# Shaping a nanobody against a DUF4426 protein

The starting design is a 112-residue nanobody that lies across a group of strands and an adjoining helical region on its target, a DUF4426 domain-containing protein from Rhodanobacteraceae.

Target sequence: MTRTIALAAWLLALLPAAATAQQHEAGGYTILYSVLPADRLHPEVARRYGVERSERRALLTVIVRRTQGDGSDPAVPARIEGTAQSLLGEPLPLRFREVRGEDAIDYLAEIPLRRPDTWRFTLQVRPEGGSTETVRFQREFPAD

Starting nanobody: EVQLVESGGGLVQAGGSLRLSCVASGITFDYFFMAWYRQPPGNERDWVATIFFHFKLAADSVKGRFTVSRDNAKNTLYLQMNSLEPEDTATYYCWDEFTDIWGQGTLVTVSS

The two are predicted to dock like this:
Amino acid sequence: MTRTIALAAWLLALLPAAATAQQHEAGGYTILYSVLPADRLHPEVARRYGVERSERRALLTVIVRRTQGDGSDPAVPARIEGTAQSLLGEPLPLRFREVRGEDAIDYLAEIPLRRPDTWRFTLQVRPEGGSTETVRFQREFPAD
Amino acid sequence: EVQLVESGGGLVQAGGSLRLSCVASGITFDYFFMAWYRQPPGNERDWVATIFFHFKLAADSVKGRFTVSRDNAKNTLYLQMNSLEPEDTATYYCWDEFTDIWGQGTLVTVSS
Repeated sequence: MTRTIALAAWLLALLPAAATAQQHEAGGYTILYSVLPADRLHPEVARRYGVERSERRALLTVIVRRTQGDGSDPAVPARIEGTAQSLLGEPLPLRFREVRGEDAIDYLAEIPLRRPDTWRFTLQVRPEGGSTETVRFQREFPAD
Repeated sequence: EVQLVESGGGLVQAGGSLRLSCVASGITFDYFFMAWYRQPPGNERDWVATIFFHFKLAADSVKGRFTVSRDNAKNTLYLQMNSLEPEDTATYYCWDEFTDIWGQGTLVTVSS
């Protein structure tokens, strides 16, 4: 008797990757966010951010821009709070620090990273001059 | 689904210029971490330049000659290559760190 039942795993591999929202638009502001394993940061970026490159950490970067009719969209300061929750653990309060460049304001928080895992993020972002926005997203970290 | 398509390669004389394009589809870009790599004939793929938010970084071998940039309205990453040398001959690839997806590559040949 031949049993060839591997369709479920094969079908999951065939599903198109859902476009991951890396931005949230609201109230005349755009909130951009990215979660990247820290060992994938370019060494110069890691140095400028003051982040240790590591397989056991991931970096959440958040930027807030004011939407302008001319498309310039300048970076603006914001108050950011939030939590991250691994599927395997308790919610982790995020600790943000600000890094400023010439025309940039980046908000950084780090999480511990194990693989495989999925992290869920809930952020409260209040742009200077704007209302608080709630941003929710997930990031999967597959096995190496 | 994210797809990356490079273009703009070709044959160019030493000292000349080319601009490579990488058009991305499947996500709306304010492209957080993208890079250009190149693979010279018979060699491994080497890093060329990276853009990450507002950071623009280039390998020492191309610094001052190559500039990475992007146009978010066109979902396009660029590599401006000036003062080309025969050693720049390679297939050039764009790469998106978020999805870990590579383009098919575009060949650049620099002749003496």

Residues are numbered sequentially along each chain, not by an antibody scheme. All structures and binding outcomes here are computational estimates, and none has been measured.

The binder's CDR2 spans both surfaces: Phe53 rests on target strand residues Ser34, Thr61 and Ile63, while binder Phe52, Phe55 and Leu57 gather around the helix carrying target Val45, Arg48 and Tyr49. In CDR1, Phe33 meets target Leu36. In CDR3, Glu97 forms a salt bridge with target Arg40, and Phe98 lies against target Thr20, Gln22 and Arg139.

## CDR3 and the helical face

Trial 1 makes F98E, and the predicted consequence is weakened binding. The glutamate gains a salt bridge with target Arg40 but gives up the ring's contacts with Thr20, Gln22 and Arg139. The added charge pair apparently cannot repay that packing, and the starting design remains the current lead.

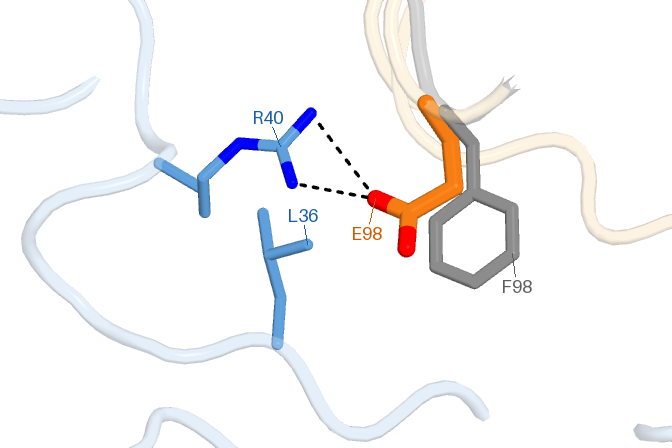
F98E is shown near target Leu36 and Arg40 (blue), with the old side chain (gray) laid onto the pose of the new one (orange). In every panel, a dashed line is a polar contact in that particular model; the text goes by what most predictions agree on, which may be fewer bonds.

In trial 2, F52M/L57F/D100N raises predicted binding. Binder Met52 keeps target Tyr49 and trades Val45 for Leu41. Position 57 leaves target His42 and Glu44 to lay its new ring against Val45, Arg48 and Tyr49, and binder Asn100 settles against target Arg40, which the aspartate only grazed.

The pose shifts, bringing binder Trp47 and Thr50 onto target Val45, although binder Phe55 loses Arg48. Fuller coverage of the helix plausibly explains the gain, but no single substitution can be credited. All three are carried forward in the current lead.

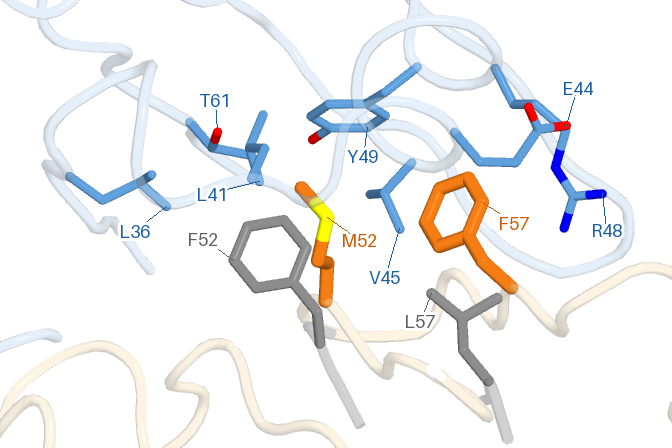
F52M and L57F are shown with target Leu41, Glu44, Val45, Arg48 and Tyr49.

## The strand surface and its borders

In trial 3, the predicted effect of Y31F/F33I/F53Y, judged against the current lead, is a reduction in binding. Without its hydroxyl, binder residue 31 loses a hydrogen bond to target Arg65, and it also leaves Leu32. Binder Ile33 still meets target Leu36, while Tyr53 exchanges target Leu32 and Tyr33 for Ser34. CDR3 loses packing too, so the cost may be shared.

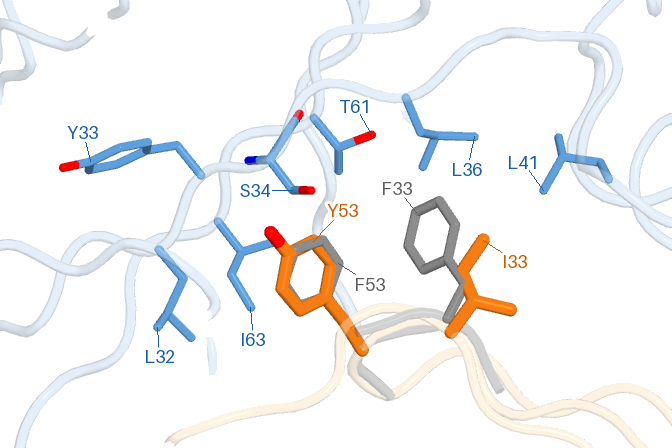
F53Y and F33I are shown with target Leu32, Tyr33, Ser34, Leu36, Thr61 and Ile63.

Trial 4 makes Y31G/F53L/F57Y, with greatly weakened binding as the computed consequence. Glycine has no side chain to reach target Leu32 or Arg65. Binder Leu53 keeps only Thr61 of the ring's target partners and picks up Tyr49, while binder Tyr57 moves off target Arg48 and Tyr49. The nanobody repositions, and its Asp60 loses a salt bridge with target Arg48, so both strand and helix contacts suffer.

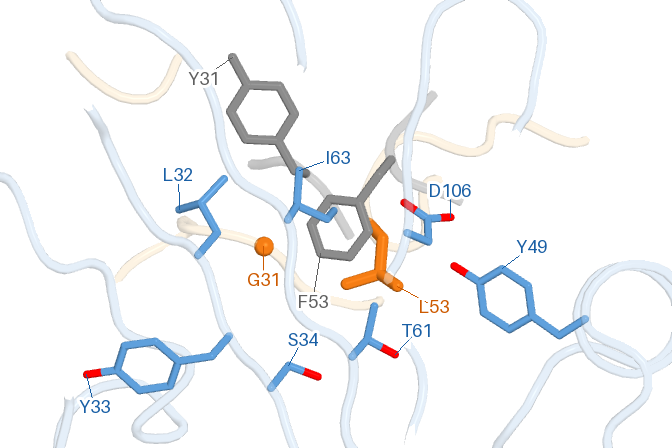
F53L and Y31G are shown with target Leu32, Tyr33, Tyr49, Thr61 and Ile63.

In trial 5, F55A/E97D/N100F sharply lowers predicted binding. In the current lead, Phe55 sits between target Tyr49 and a patch of Val99, Arg100, Gly101, Ala104 and Asp106, while binder Glu97 and Asn100 engage target Arg40. The variant cannot be placed reliably, so its contacts are unknown. Disturbing both regions at once is a possible cause.

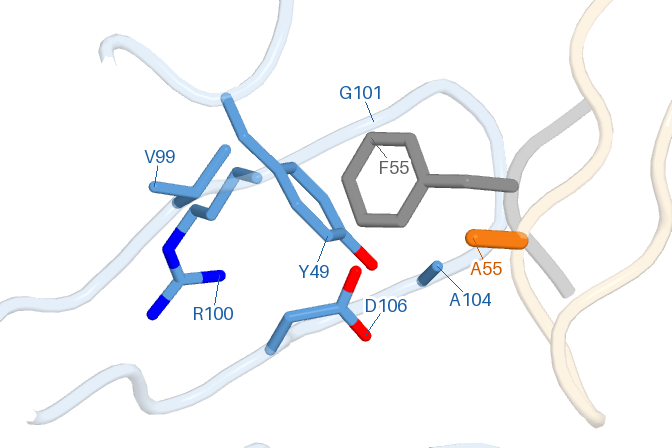
The site of F55A is shown with target Tyr49, Val99, Arg100, Gly101, Ala104 and Asp106.

For trial 6, the modelled effect of D30Y/A58D/F98R is a reduction in binding. Binder Tyr30 gains contact with target Gln22, but residue 58 loses its backbone hydrogen bond to target Arg48, and Arg98 leaves target Thr20 and merely brushes Ala19 and Gln22. As the pose changes, binder Phe33 and Trp47 also lose packing. These losses seem to outweigh the new tyrosine contact.

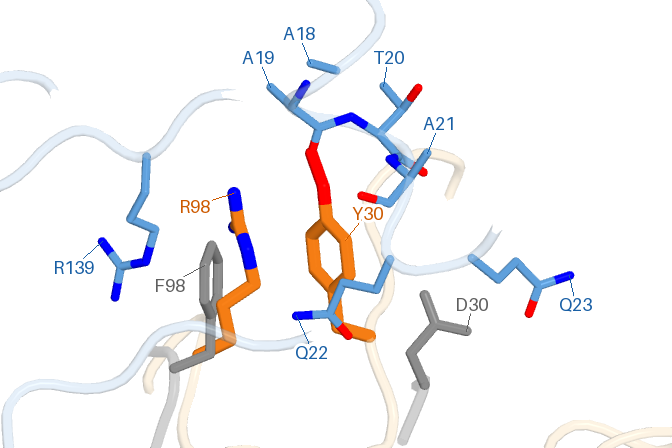
D30Y and F98R are shown with target Ala19, Thr20, Gln22, Gln23 and Arg139.

Trial 7 makes D30L/F32T/F55K, and the expected consequence is roughly preserved binding. Binder Leu30 and Thr32 only skim target Gln23 and Gln22. Binder Lys55 covers less surface than the ring did but still reaches target Tyr49 and Asp106, perhaps because its long chain can span the same gap. The current lead is retained.

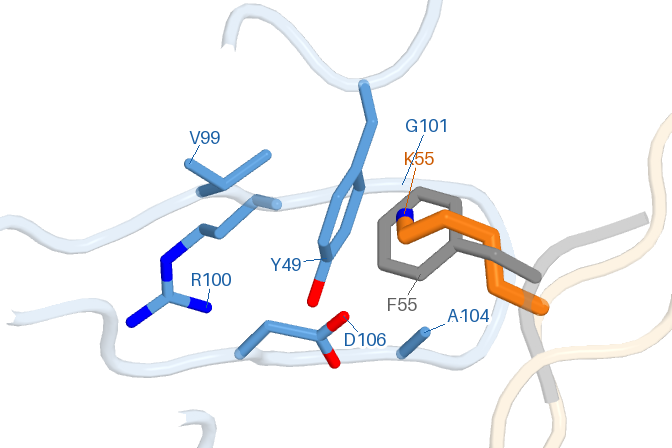
F55K is shown among target Tyr49, Val99, Arg100, Gly101, Ala104 and Asp106.

In trial 8, F33A lowers computed binding. The binder's alanine no longer reaches target Leu36, the pose moves, and binder Trp95 and Phe98 come away from target Arg40 and Thr20, respectively. The ring probably both covers a hydrophobic spot and helps keep CDR3 seated.

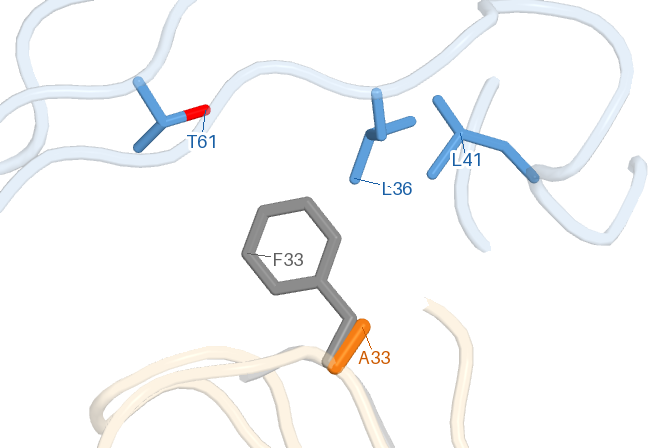
F33A is shown with target Leu36, Leu41 and Thr61.

The predicted effect of F53M in trial 9 is a reduction in binding. Methionine holds on to target Thr61 and Ile63 and reaches Asp106, but releases Leu32 and Tyr33. A flexible hydrophobic chain appears to be an incomplete replacement for a flat ring on these strands.

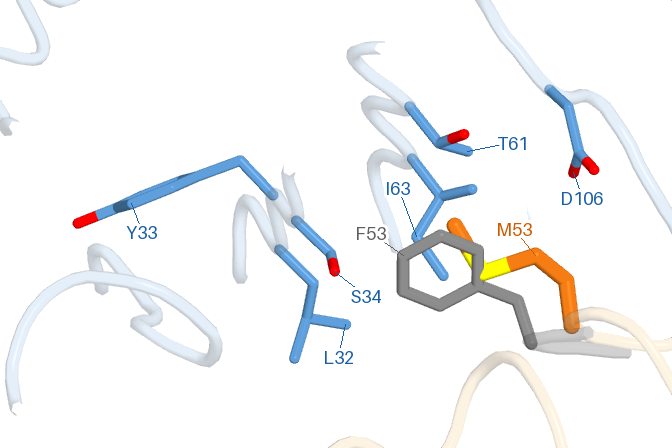
F53M is shown with target Leu32, Tyr33, Thr61, Ile63 and Asp106.

## Around target Leu36 and Arg40

Trial 10 makes E97M, and the predicted consequence is greatly strengthened binding. The salt bridge with target Arg40 disappears, yet methionine keeps the backbone hydrogen bond to that residue and extends the packing from Leu36 to Leu41. Next door, binder Phe98 gains backbone hydrogen bonds to target Arg40 and Arg139.

The likely lesson is that a site flanked by leucines suits a nonpolar side chain better than a carboxylate, which is costly to strip of water even when it pairs with arginine. E97M joins the current lead.

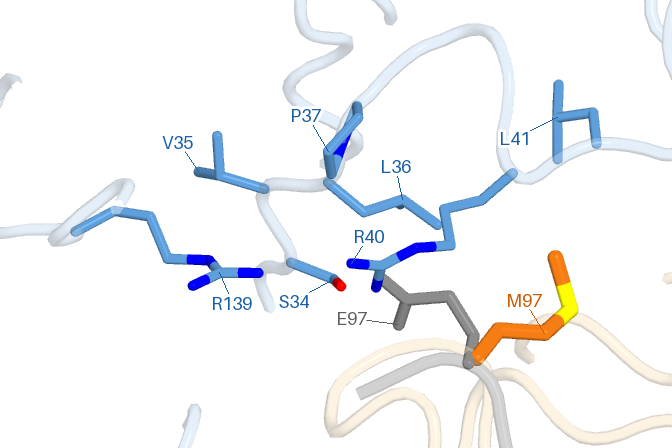
E97M is shown with target Leu36, Arg40, Leu41 and Arg139.

In trial 11, F32L/F53L/F98E greatly lowers modelled binding. Both new binder leucines lose contact with target Leu32, and the one at 53 also loses target Tyr33. Binder Glu98 forms a hydrogen bond to target Ser34 and a salt bridge with Arg139, but gives up the ring's packing and the backbone bond to Arg139. The new polar contacts seem insufficient to offset the combined losses.

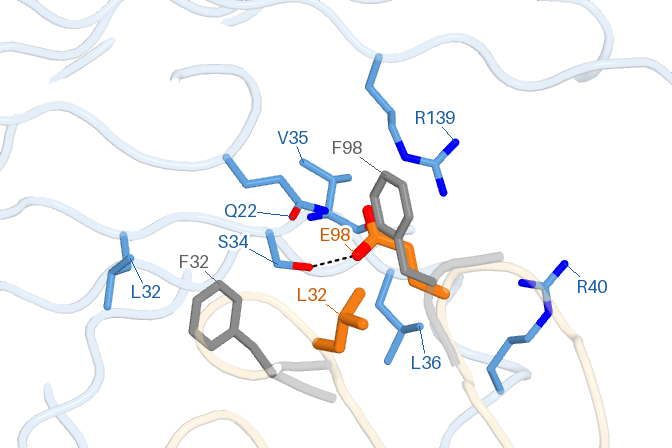
F98E and F32L are shown with target Gln22, Leu32, Ser34, Arg40 and Arg139.

For trial 12, the computed effect of I27F/F32I/F98M on binding is about neutral. Binder residue 27 makes no lasting contact in either form, and Ile32 slips off target Leu32. Binder Met98 leaves target Gln22 and Arg139 for Leu36 while keeping the backbone bond to Arg40. The new packing may balance what is lost, and the current lead is unchanged.

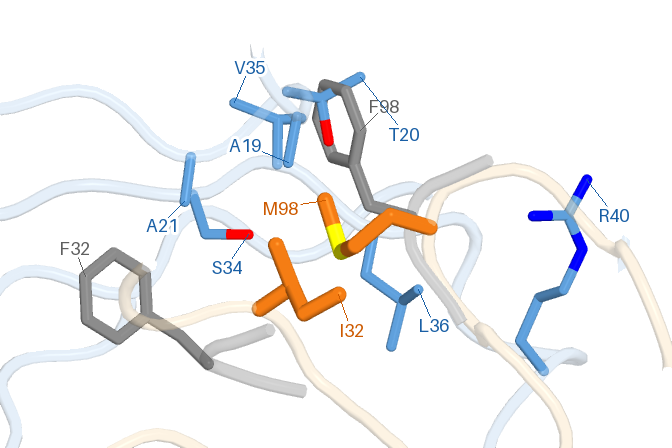
F98M and F32I are shown with target Ala21, Ser34, Leu36 and Arg40.

## CDR2 across the strands and helix

Trial 13 makes F53L, and the expected consequence is much weaker binding. Leucine retains target Thr61 and Ile63 but not Leu32 or Tyr33, and added contacts from binder Phe32 and Met97 do not compensate. Because the substitution stands alone here, it plausibly accounts for much of the loss in trials 4 and 11.

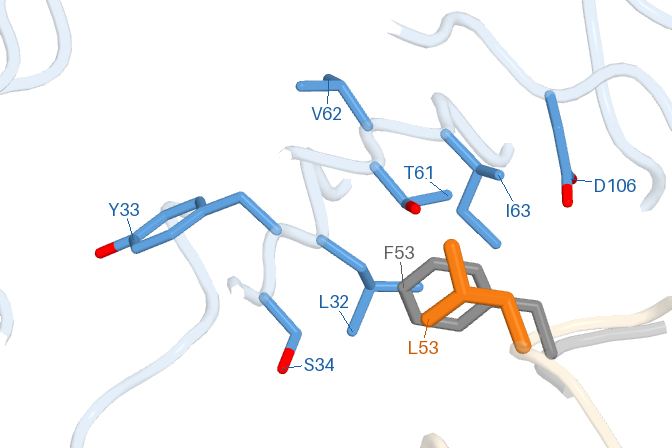
F53L is shown with target Leu32, Tyr33, Ser34, Thr61 and Ile63.

In trial 14, F53S/F98L/N100G lowers predicted binding. Binder Ser53 keeps only target Ile63 from the ring's contacts but adds a hydrogen bond to Asp106. Binder Leu98 moves onto target Ser34 and Leu36, Gly100 nearly loses target Arg40, and binder Asp60 approaches the like-charged target Glu44. The drop is smaller than with F53L alone, perhaps helped by the new hydrogen bond, although the accompanying substitutions prevent a clean comparison.

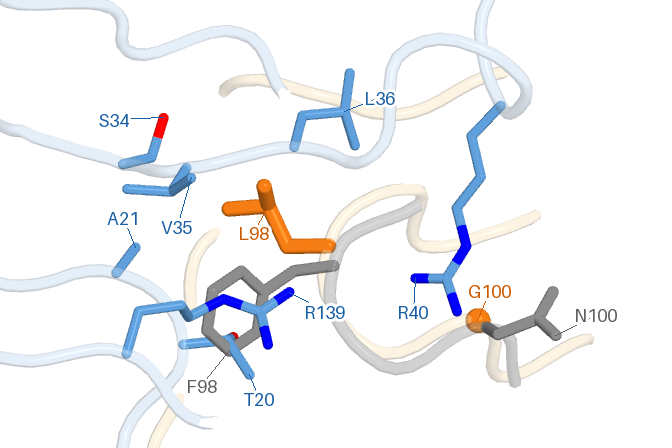
F98L and N100G are shown with target Ser34, Leu36, Arg40 and Arg139.

The modelled effect of F53V/F57V/A58E in trial 15 is a large reduction in binding. Binder Val53 reaches target Arg65 but loses Tyr33 and Thr61. On the target helix, binder Val57 retains only Val45, and Glu58 lacks the backbone hydrogen bond to target Arg48. Shrinking both rings probably loosens CDR2 on both surfaces.

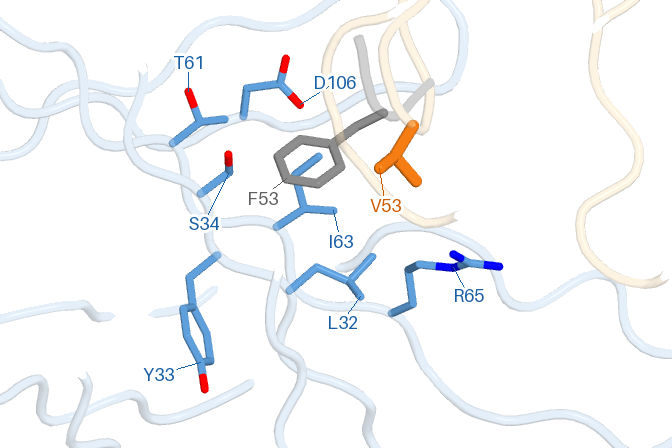
F53V is shown with target Leu32, Tyr33, Thr61, Ile63 and Arg65.

Trial 16 makes F55I, with greatly weakened binding as the predicted consequence. Isoleucine keeps target Gly101, Ala104 and Asp106 but loses Tyr49, Val99 and Arg100, and binder His54 comes off target Ala104. The lysine tolerated in trial 7 still met Tyr49, which suggests that reach matters more here than aromaticity, though that variant carried other changes.

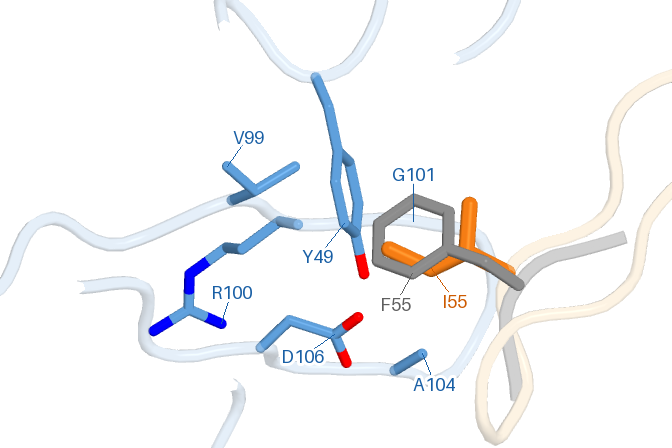
F55I is shown with target Tyr49, Val99, Arg100, Gly101, Ala104 and Asp106.

## The interface as a whole

The best design overall comes from trial 10 and carries F52M/L57F/E97M/D100N. It is predicted to bind far better than the starting nanobody, and its interface is modelled with confidence.

Final nanobody: EVQLVESGGGLVQAGGSLRLSCVASGITFDYFFMAWYRQPPGNERDWVATIMFHFKFAADSVKGRFTVSRDNAKNTLYLQMNSLEPEDTATYYCWDMFTNIWGQGTLVTVSS

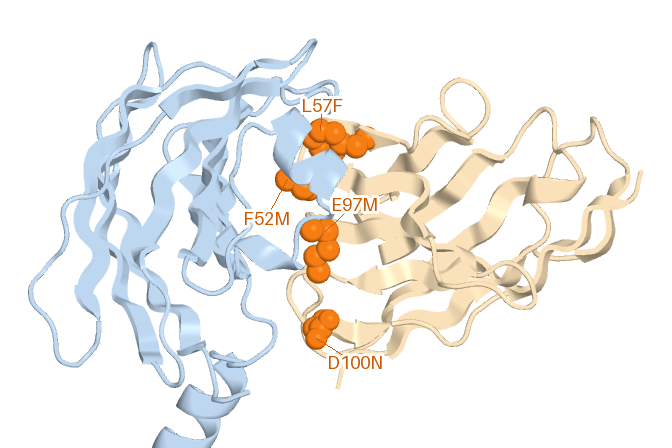
The final complex is shown with the target in pale blue, the binder in pale orange and the side chains of F52M/L57F/E97M/D100N as orange spheres.

On the target strands, the predictions favor phenylalanine at binder position 53, spanning target Leu32, Tyr33, Thr61 and Ile63. Every replacement tried lacks the Tyr33 contact. They also favor a bulky hydrophobic residue at binder position 33 over target Leu36, and a side chain at 55, such as phenylalanine, long enough to bridge target Tyr49 and Asp106. Along the helical region, binder Met52, Phe57 and Asn100 are favored as a set, with Ala58 keeping its backbone bond to target Arg48.

In CDR3, the clearest predicted gain comes from methionine at 97, against target Leu36 and Leu41. Binder position 98 suits phenylalanine and appears to tolerate methionine. The predictions argue against shorter branched side chains at 53 and 55, alanine at 33, and charged residues at 97 or 98, where a salt bridge appears to be worth less than the packing it displaces.